Scientist: The target is a thioredoxin-like fold domain-containing protein from Flavobacteriaceae.

Target sequence: MLLDFTGWACVNCRKMEENVWSQPDVFLLLNEDFVIISLYIDDRNELPDEMQFNFQYPNGRIKTIKTIGEKWATFQSLNFSSASQPYYVLLSADGTLLNSPVQYTDTDTYKSWLQSGLKKFKENKISSQGYAF

Starting minibinder: MTYEEFIERARRILGRESDEVAFFINNLLFMVQSGEPDDLFLEVFFKYAARLSKEELEEVERIAVEYMRENGYSEEQIRRLRRLFSEAIAAK

Predicted complex (target, then binder):
């Protein structure tokens, strides 16, 4: 799956969608080989009161999470030490990181990044099937 | 125990890479604190748990509960964790 840390007010996120994701080769890869999960880290809509919570970081620091955006931004910072938009993560369904995360970039770099992630996914799938080498 | 100790003990139980184990644990702790787990977190948890044995799941659950009690997590949050592991074990 592709985690797309994005934002409603994110100009560079729209530029990636319009100029990179739209390119035929990239579009085909995304449409056929990936599940895209868009996580809007700038969403200011409040969570219902019963869904707002105090999040405790591993270091003991506590952050009150009141909005949808704060929830996903906290998830991004916790796992990737990043607050950037756009921020792209290739993840297998079972939690394996398939490539180093990337930010705003060009079509050739993004395509190569997707292809490298797919290669690692296929190699891991062969390994998990128990093939002896 | 500290967070770092928890991750190291979990890594030894699971026999997997530290970054992979940390991602699993971080998302588990995020889920139990949020109150309502998102479908993304649930999918990642159960797909990863399916790769683990019943014995591995039981051991990781035990040390996770120990960590949570020592680090000020609520009994409700601990019950959420236990429900997730119970479902994963039942699927075995």
């Amino acid at each position: 799956m592709l985690l797309d840390f994005t934002g409603w007010a994110c100009v560079n996120c729209r530029k990636m969608e319009e100029n990179v994701w739209s390119q035929p080769d990239v579009f085909l890869l995304l449409n056929e080989d990936f599940v895209i999960i868009s996580l809007y880290i700038d969403d200011r809509n409040e969570l219902p009161d019963e869904m707002q919570f105090n999040f405790q970081y591993p270091n003991g620091r506590i952050k009150t999470i009141k909005t949808i955006g704060e929830k996903w931004a906290t998830f991004q910072s916790l796992n990737f030490s990043s607050a950037s938009q756009p921020y792209y993560v290739l993840l297998s369904a079972d939690g394996t990181l398939l490539n180093s995360p990337v930010q705003y970039t060009d079509t050739d770099t993004y395509k190569s990044w997707l292809q490298s992630g797919l290669k690692k996914f296929k190699e891991n799938k062969i390994s998990s099937q128990g093939y002896a080498f | 125990m500290t967070y770092e100790e928890f991750i190291e003990r979990a890594r030894r139980i699971l026999g997997r890479e530290s970054d992979e184990v940390a991602f699993f644990i971080n998302n588990l702790l995020f889920m139990v604190q949020s109150g309502e787990p998102d479908d993304l977190f649930l999918e990642v948890f159960f797909k990863y748990a399916a790769r683990l044995s019943k014995e591995e799941l039981e051991e990781v659950e035990r040390i996770a509960v120990e960590y949570m009690r020592e680090n000020g997590y609520s009994e409700e949050q601990i019950r959420r964790l236990r429900r997730l592991f119970s479902e994963a074990i039942a699927a075995k």

Colleague: All the structures and binding effects here are computed predictions, not measurements.

Scientist: The first mutant is Y3R, in the binder's first helix, where the tyrosine rests against the target's P58. What happens?

Colleague: It ranks lower than the starting design. Arginine still reaches P58, but the binder's Q33 and N71 each lose a contact with the target's Q56. An aromatic ring against proline may steady this edge better than a flexible, charged chain does.

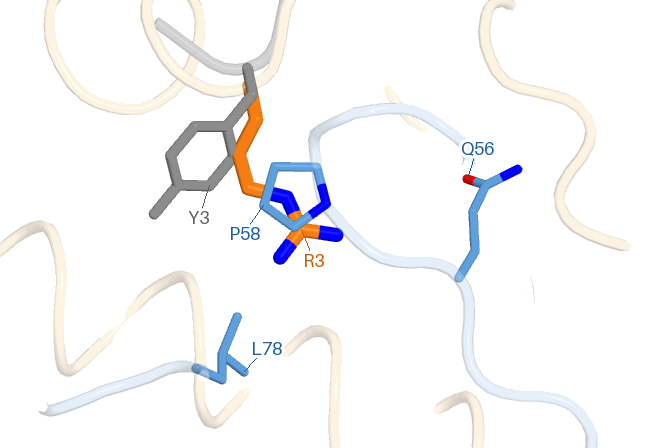
Y3R beside the target's Q56, P58 and L78, with the old side chain gray, the new one orange and target residues blue. Only one of the repeated predictions is pictured each time, with dashes for its possible hydrogen bonds; the discussion ignores those that don't recur across predictions.

Scientist: What about D38N with F41Y? The binder's loop residue D38 forms a salt bridge with the target's K71 and touches W72, while F41, in helix 3, lies against the target's W72 and F75.

Colleague: Predicted affinity decreases. Y41 keeps the aromatic contacts and adds K71, but neutral N38 cannot form the salt bridge. Losing the charge pair is a plausible cause, though the added hydroxyl could also contribute.

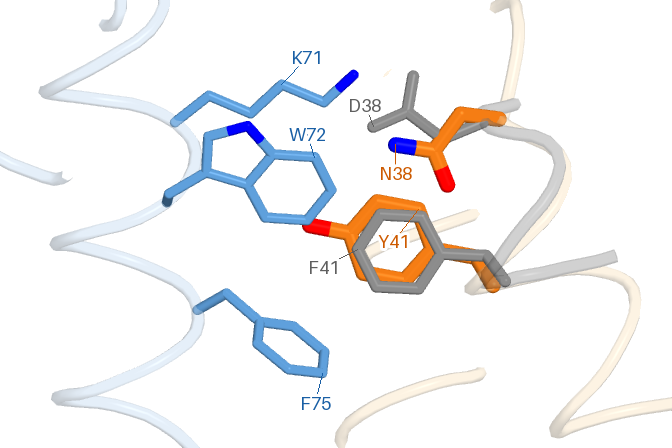
F41Y and D38N with the target's K71, W72 and F75.

Scientist: And M31L with L40F? M31, in helix 2, has no lasting contact with the target, and L40, in helix 3, touches the target's M1.

Colleague: This mutant scores above the starting design and becomes the current lead. L31 makes no consistent contact either, while F40 meets the target's L3, I37, W72 and F75. The larger ring probably fills that hydrophobic patch better, although the two changes are not tested separately.

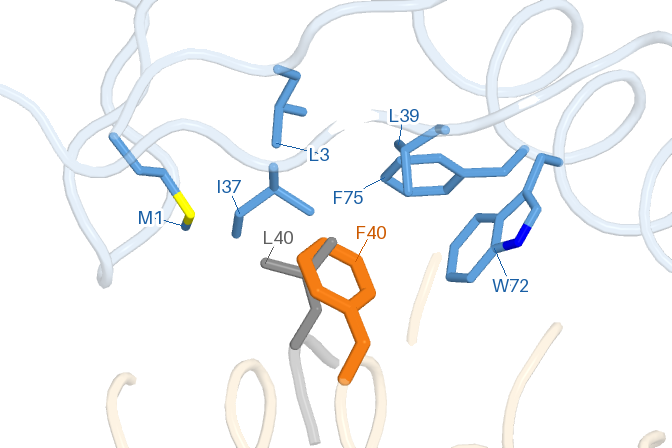
L40F among the target's M1, L3, I37, L39, W72 and F75.

Scientist: Next are F23Y and F30H, both in helix 2. F23 sits among the target's F75, N79, F80, L91 and G95, and F30 against its F53, F55, I65, K71, T74 and L78.

Colleague: The pair ranks far lower than the current lead, and the prediction cannot place the binder reliably, so there are no new contacts to read. Both changes put polar groups into largely hydrophobic surroundings, which may be costly, but either could be responsible.

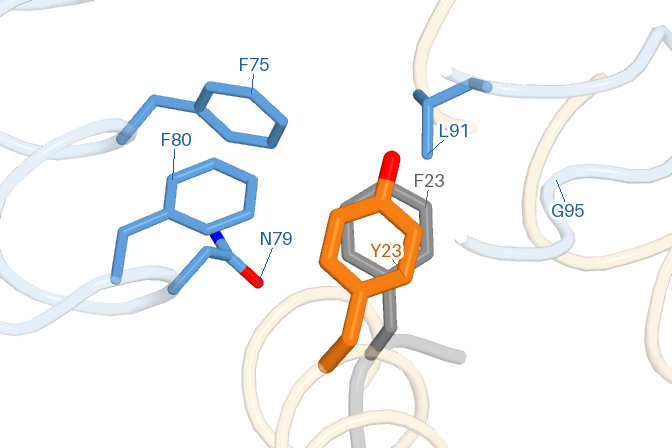
F23Y with the target's F75, N79, F80, L91 and G95.

Scientist: How does Q33R with K47F fare? Q33, in helix 2, lies against the target's F53, F55 and Q56 and hydrogen-bonds to the Q56 backbone. K47, in helix 3, touches the target's A93.

Colleague: Predicted affinity decreases sharply, and again no dependable binding arrangement emerges. Arginine may be a poor fit where the shorter, neutral glutamine meets the target's strand, but I cannot separate that from K47F.

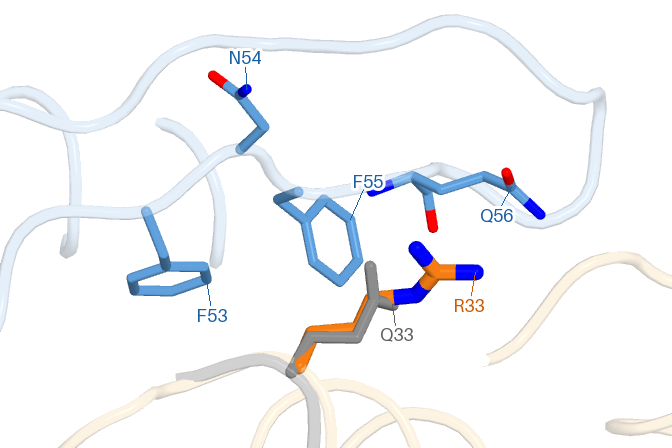
Q33R, laid onto the earlier design's pose, with the target's F53, N54, F55 and Q56.

Scientist: Suppose the change there is Q33E, alongside F40A, which replaces the ring that meets the target's L3, I37, W72 and F75.

Colleague: That scores far below the current lead. E33 retains F55 and the hydrogen bond to the Q56 backbone but loses F53, and A40 only grazes I37. The binder's D38 also loses its salt bridge. Emptying the hydrophobic patch and placing a charge beside aromatic rings could both hurt.

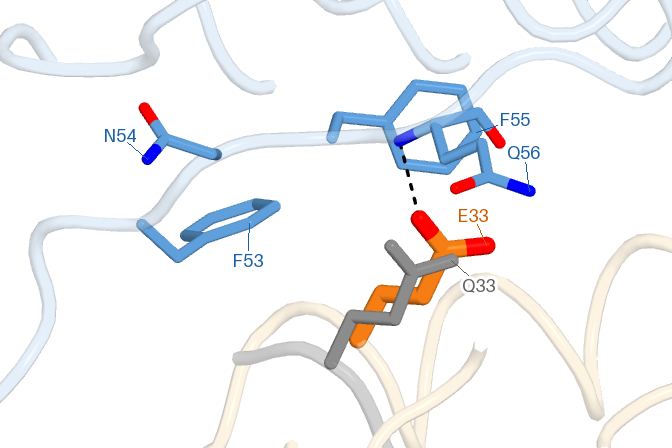
Q33E with the target's F53, N54, F55 and Q56.

Scientist: What does Y73H do? This binder loop tyrosine only brushes the target's Q56.

Colleague: The ranking is essentially unchanged, so the current lead stays. Histidine makes fuller contact with Q56, while the binder's F40 slips away from the target's I37. This peripheral position seems to accept either ring.

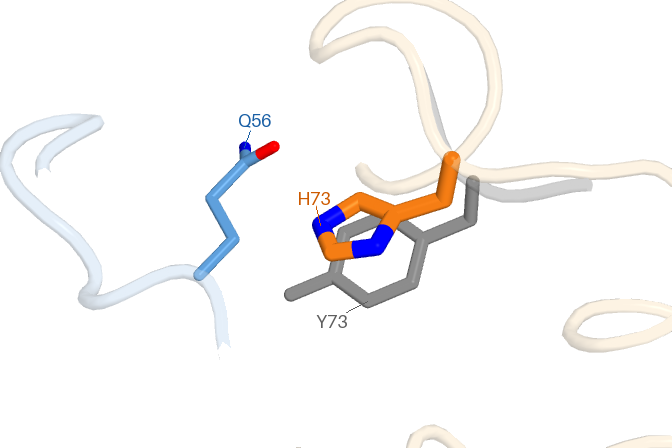
Y73H next to the target's Q56.

Scientist: Then G35R, in the loop after helix 2, where the glycine makes only glancing contact with the target's E50 and F53.

Colleague: Predicted affinity increases, and G35R joins M31L and L40F in the current lead. Arginine lies against E50, and the binder's D38 makes added contact with the target's K71, though a hydrogen bond from binder N26 to target N79 is lost. A long, positive side chain probably suits the acidic D49 and E50, even without a modelled salt bridge.

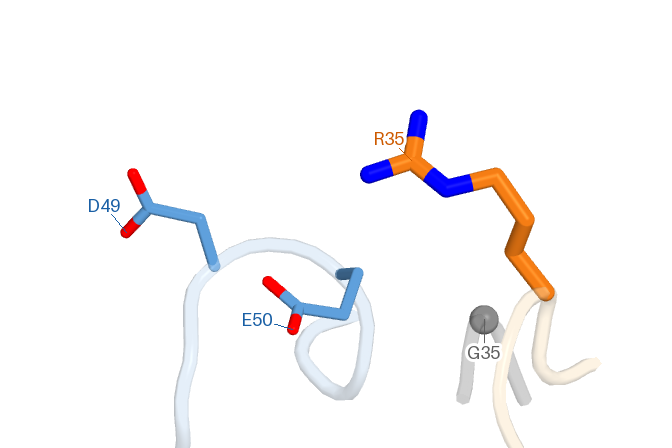
G35R beside the target's D49 and E50.

Scientist: Now Q33E is paired with Y67R. Q33 has its hydrogen bond to the target's Q56 backbone, and Y67, in helix 4, just skims the target's P58.

Colleague: The mutant ranks far lower. E33 still touches F53 and F55 but lacks that hydrogen bond, and R67 remains marginal to P58. Both mutants containing Q33E fall steeply, with or without the bond, so I suspect the charge is unwelcome. Neither isolates it, however.

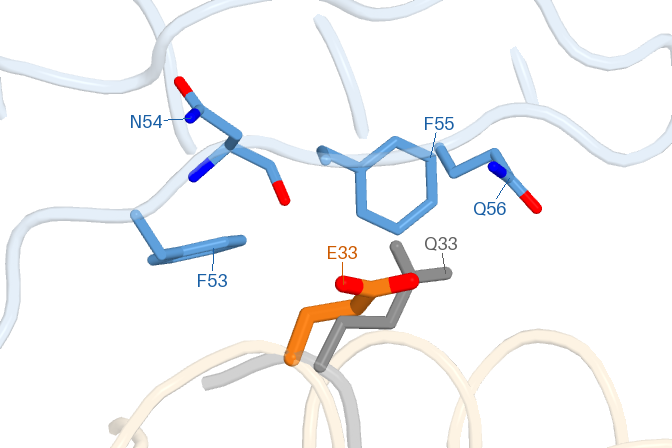
Q33E alongside the target's F53, N54, F55 and Q56.

Scientist: What about S34L with R35Y? In that binder loop, S34 touches the target's F53 and R35 its E50.

Colleague: Predicted affinity decreases a great deal. L34 keeps F53, but Y35 shifts to the target's M51, and the binder's F30 loses the target's F53 and I65. Leucine may crowd its neighbours, while tyrosine gives up the positive charge near E50.

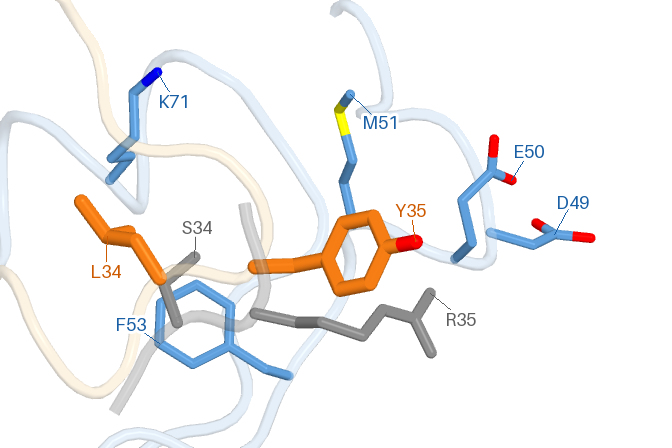
R35Y and S34L with the target's D49, E50, M51, F53 and K71.

Scientist: And F30A with R35E? F30 spans the target's surface from F53 and F55 to L78, and R35 lies against its E50.

Colleague: They score far below the current lead. A30 reaches only F55, and E35 hardly meets E50. A hydrophobic gap and repulsion between glutamates are both reasonable explanations, and this pair cannot distinguish them.

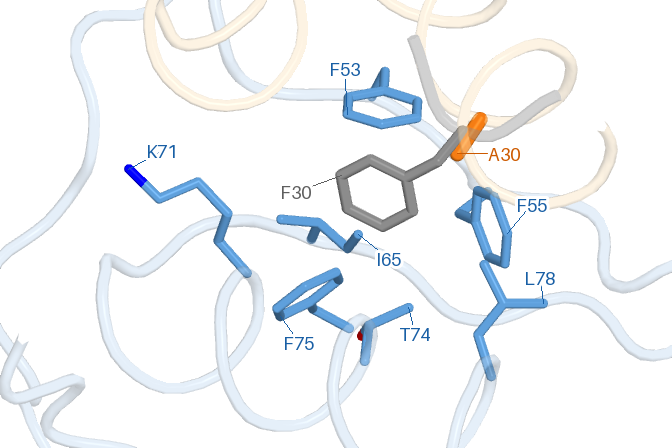
F30A with the target's F53, F55, I65, K71, T74, F75 and L78.

Scientist: Take F30M with F41M. Besides the ring at 30, this replaces the one lying against the target's K71, W72 and F75.

Colleague: It ranks about level with the current lead, which is retained. M30 covers much the same surface, trading the target's I65 for F75, and M41 keeps W72 and F75. That suggests hydrophobic bulk matters more than aromaticity at these positions.

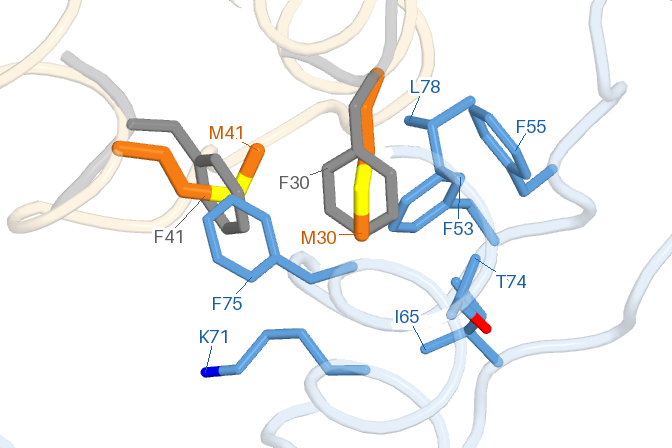
F30M and F41M, shown with the target's F53, F55, I65, K71, T74, F75 and L78.

Scientist: How about E36Q? The binder's E36, also in the loop, touches the target's E50, and their backbones share a hydrogen bond.

Colleague: Predicted affinity holds about steady, and the change is not kept. Q36 preserves both interactions and adds the target's M51. A backbone bond needs no particular side chain, and simply removing the negative charge appears to gain little.

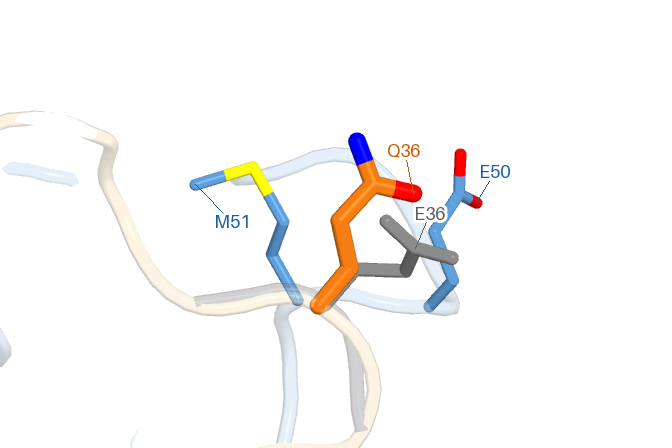
E36Q with the target's E50 and M51.

Scientist: Next comes F30L with E36K, changing the ring against the target's F53, F55 and L78 and the glutamate beside its E50.

Colleague: This ranks higher, and both changes enter the current lead. L30 contacts F53, F55, F75 and L78, so it still covers hydrophobic surface. K36 keeps the backbone bond and touches E50 and M51. Since glutamine makes those same contacts without a gain, positive charge may help, but the leucine's fit could equally account for the result.

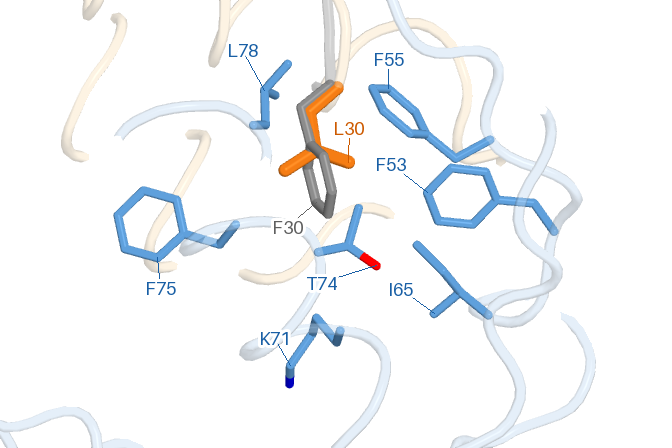
F30L among the target's F53, F55, I65, K71, T74, F75 and L78.

Scientist: What happens with S34R, at the loop serine touching the target's F53?

Colleague: It scores below the current lead. R34 keeps F53 and hydrogen-bonds to the target's M51 backbone, but brings its charge close to the target's K71. The binder's K36 also loses its backbone bond to E50. Repulsion may contribute, and since the S34L mutant also falls, space may be tight here.

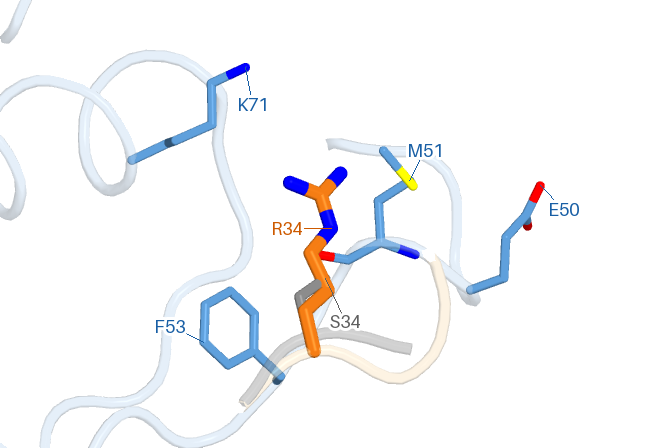
S34R with the target's E50, M51, F53 and K71.

Scientist: And F40Y with F41A? Both binder rings lie against the target's W72 and F75, and F41 also reaches its K71.

Colleague: There is a large decrease in predicted affinity. Y40 keeps only W72, A41 makes no lasting contact, and the binder's D38 loses W72. Stripping hydrophobic cover from W72 and F75 is the likely cost, though the hydroxyl at 40 may add to it.

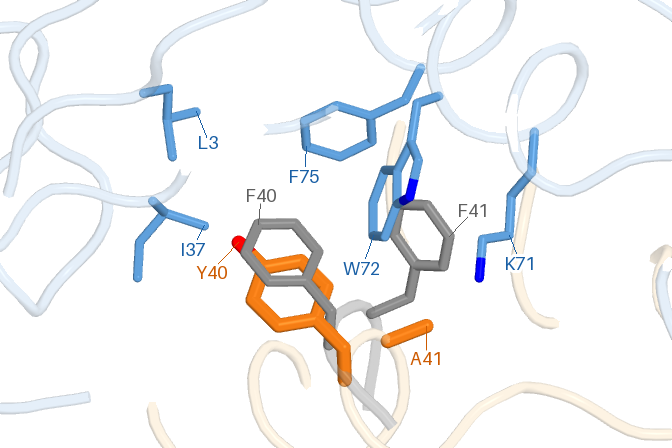
F40Y and F41A with the target's L3, I37, K71, W72 and F75.

Scientist: What about R51K? This arginine in the binder's helix 3 forms a salt bridge with the target's D94.

Colleague: It scores about the same, so the current lead keeps arginine. Lysine makes the same salt bridge, suggesting that either positive side chain serves.

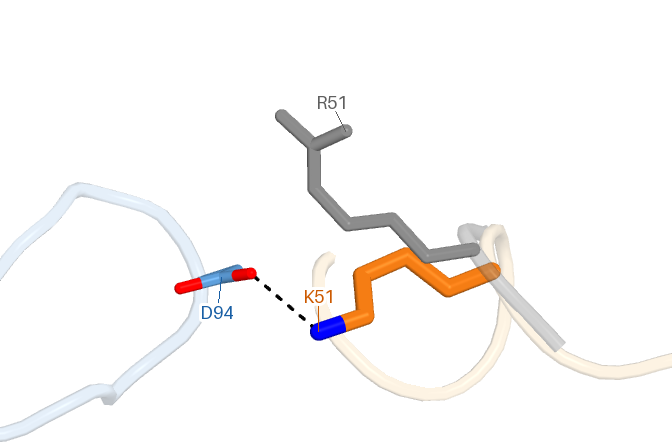
R51K beside the target's D94.

Scientist: Which design is best overall?

Colleague: The one carrying F30L, M31L, G35R, E36K and L40F. It ranks far higher than the starting design, and its interface is predicted with confidence.

Final sequence: MTYEEFIERARRILGRESDEVAFFINNLLLLVQSRKPDDFFLEVFFKYAARLSKEELEEVERIAVEYMRENGYSEEQIRRLRRLFSEAIAAK

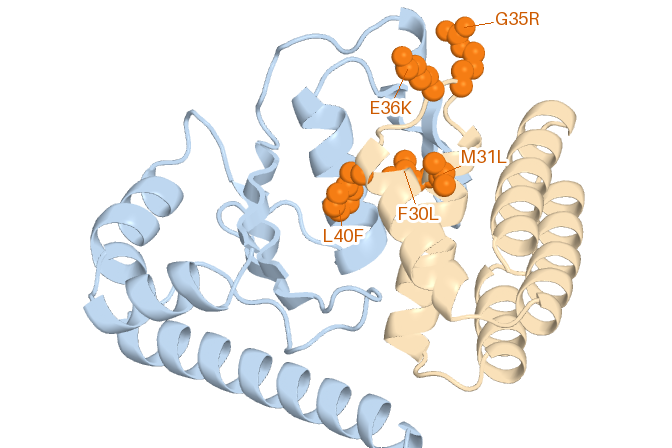
The whole final complex, with the target pale blue, the binder pale orange and the side chains that differ from the start as orange spheres.

Scientist: So what does this target want from a binder?

Colleague: The predictions favor substantial hydrophobic side chains around the target's F53, F55, W72, F75 and L78. On the binder, that means phenylalanine at 23 and 40, leucine at 30, where phenylalanine or methionine also serves, and phenylalanine or methionine at 41.

Around that core, they favor neutral glutamine at binder position 33 for the target's Q56 backbone, a small serine at 34, and arginine at 35 and perhaps lysine at 36 facing the target's acidic loop. The binder's D38 pairs with the target's K71, a positive residue at 51 pairs with its D94, and tyrosine at 3 rests on its P58.

They disfavor alanine or added polar groups at the hydrophobic positions, charge at 33, bulk at 34, an acid at 35 and loss of the acid at 38. Most of those warnings come from paired changes, so the part played by each residue remains an inference.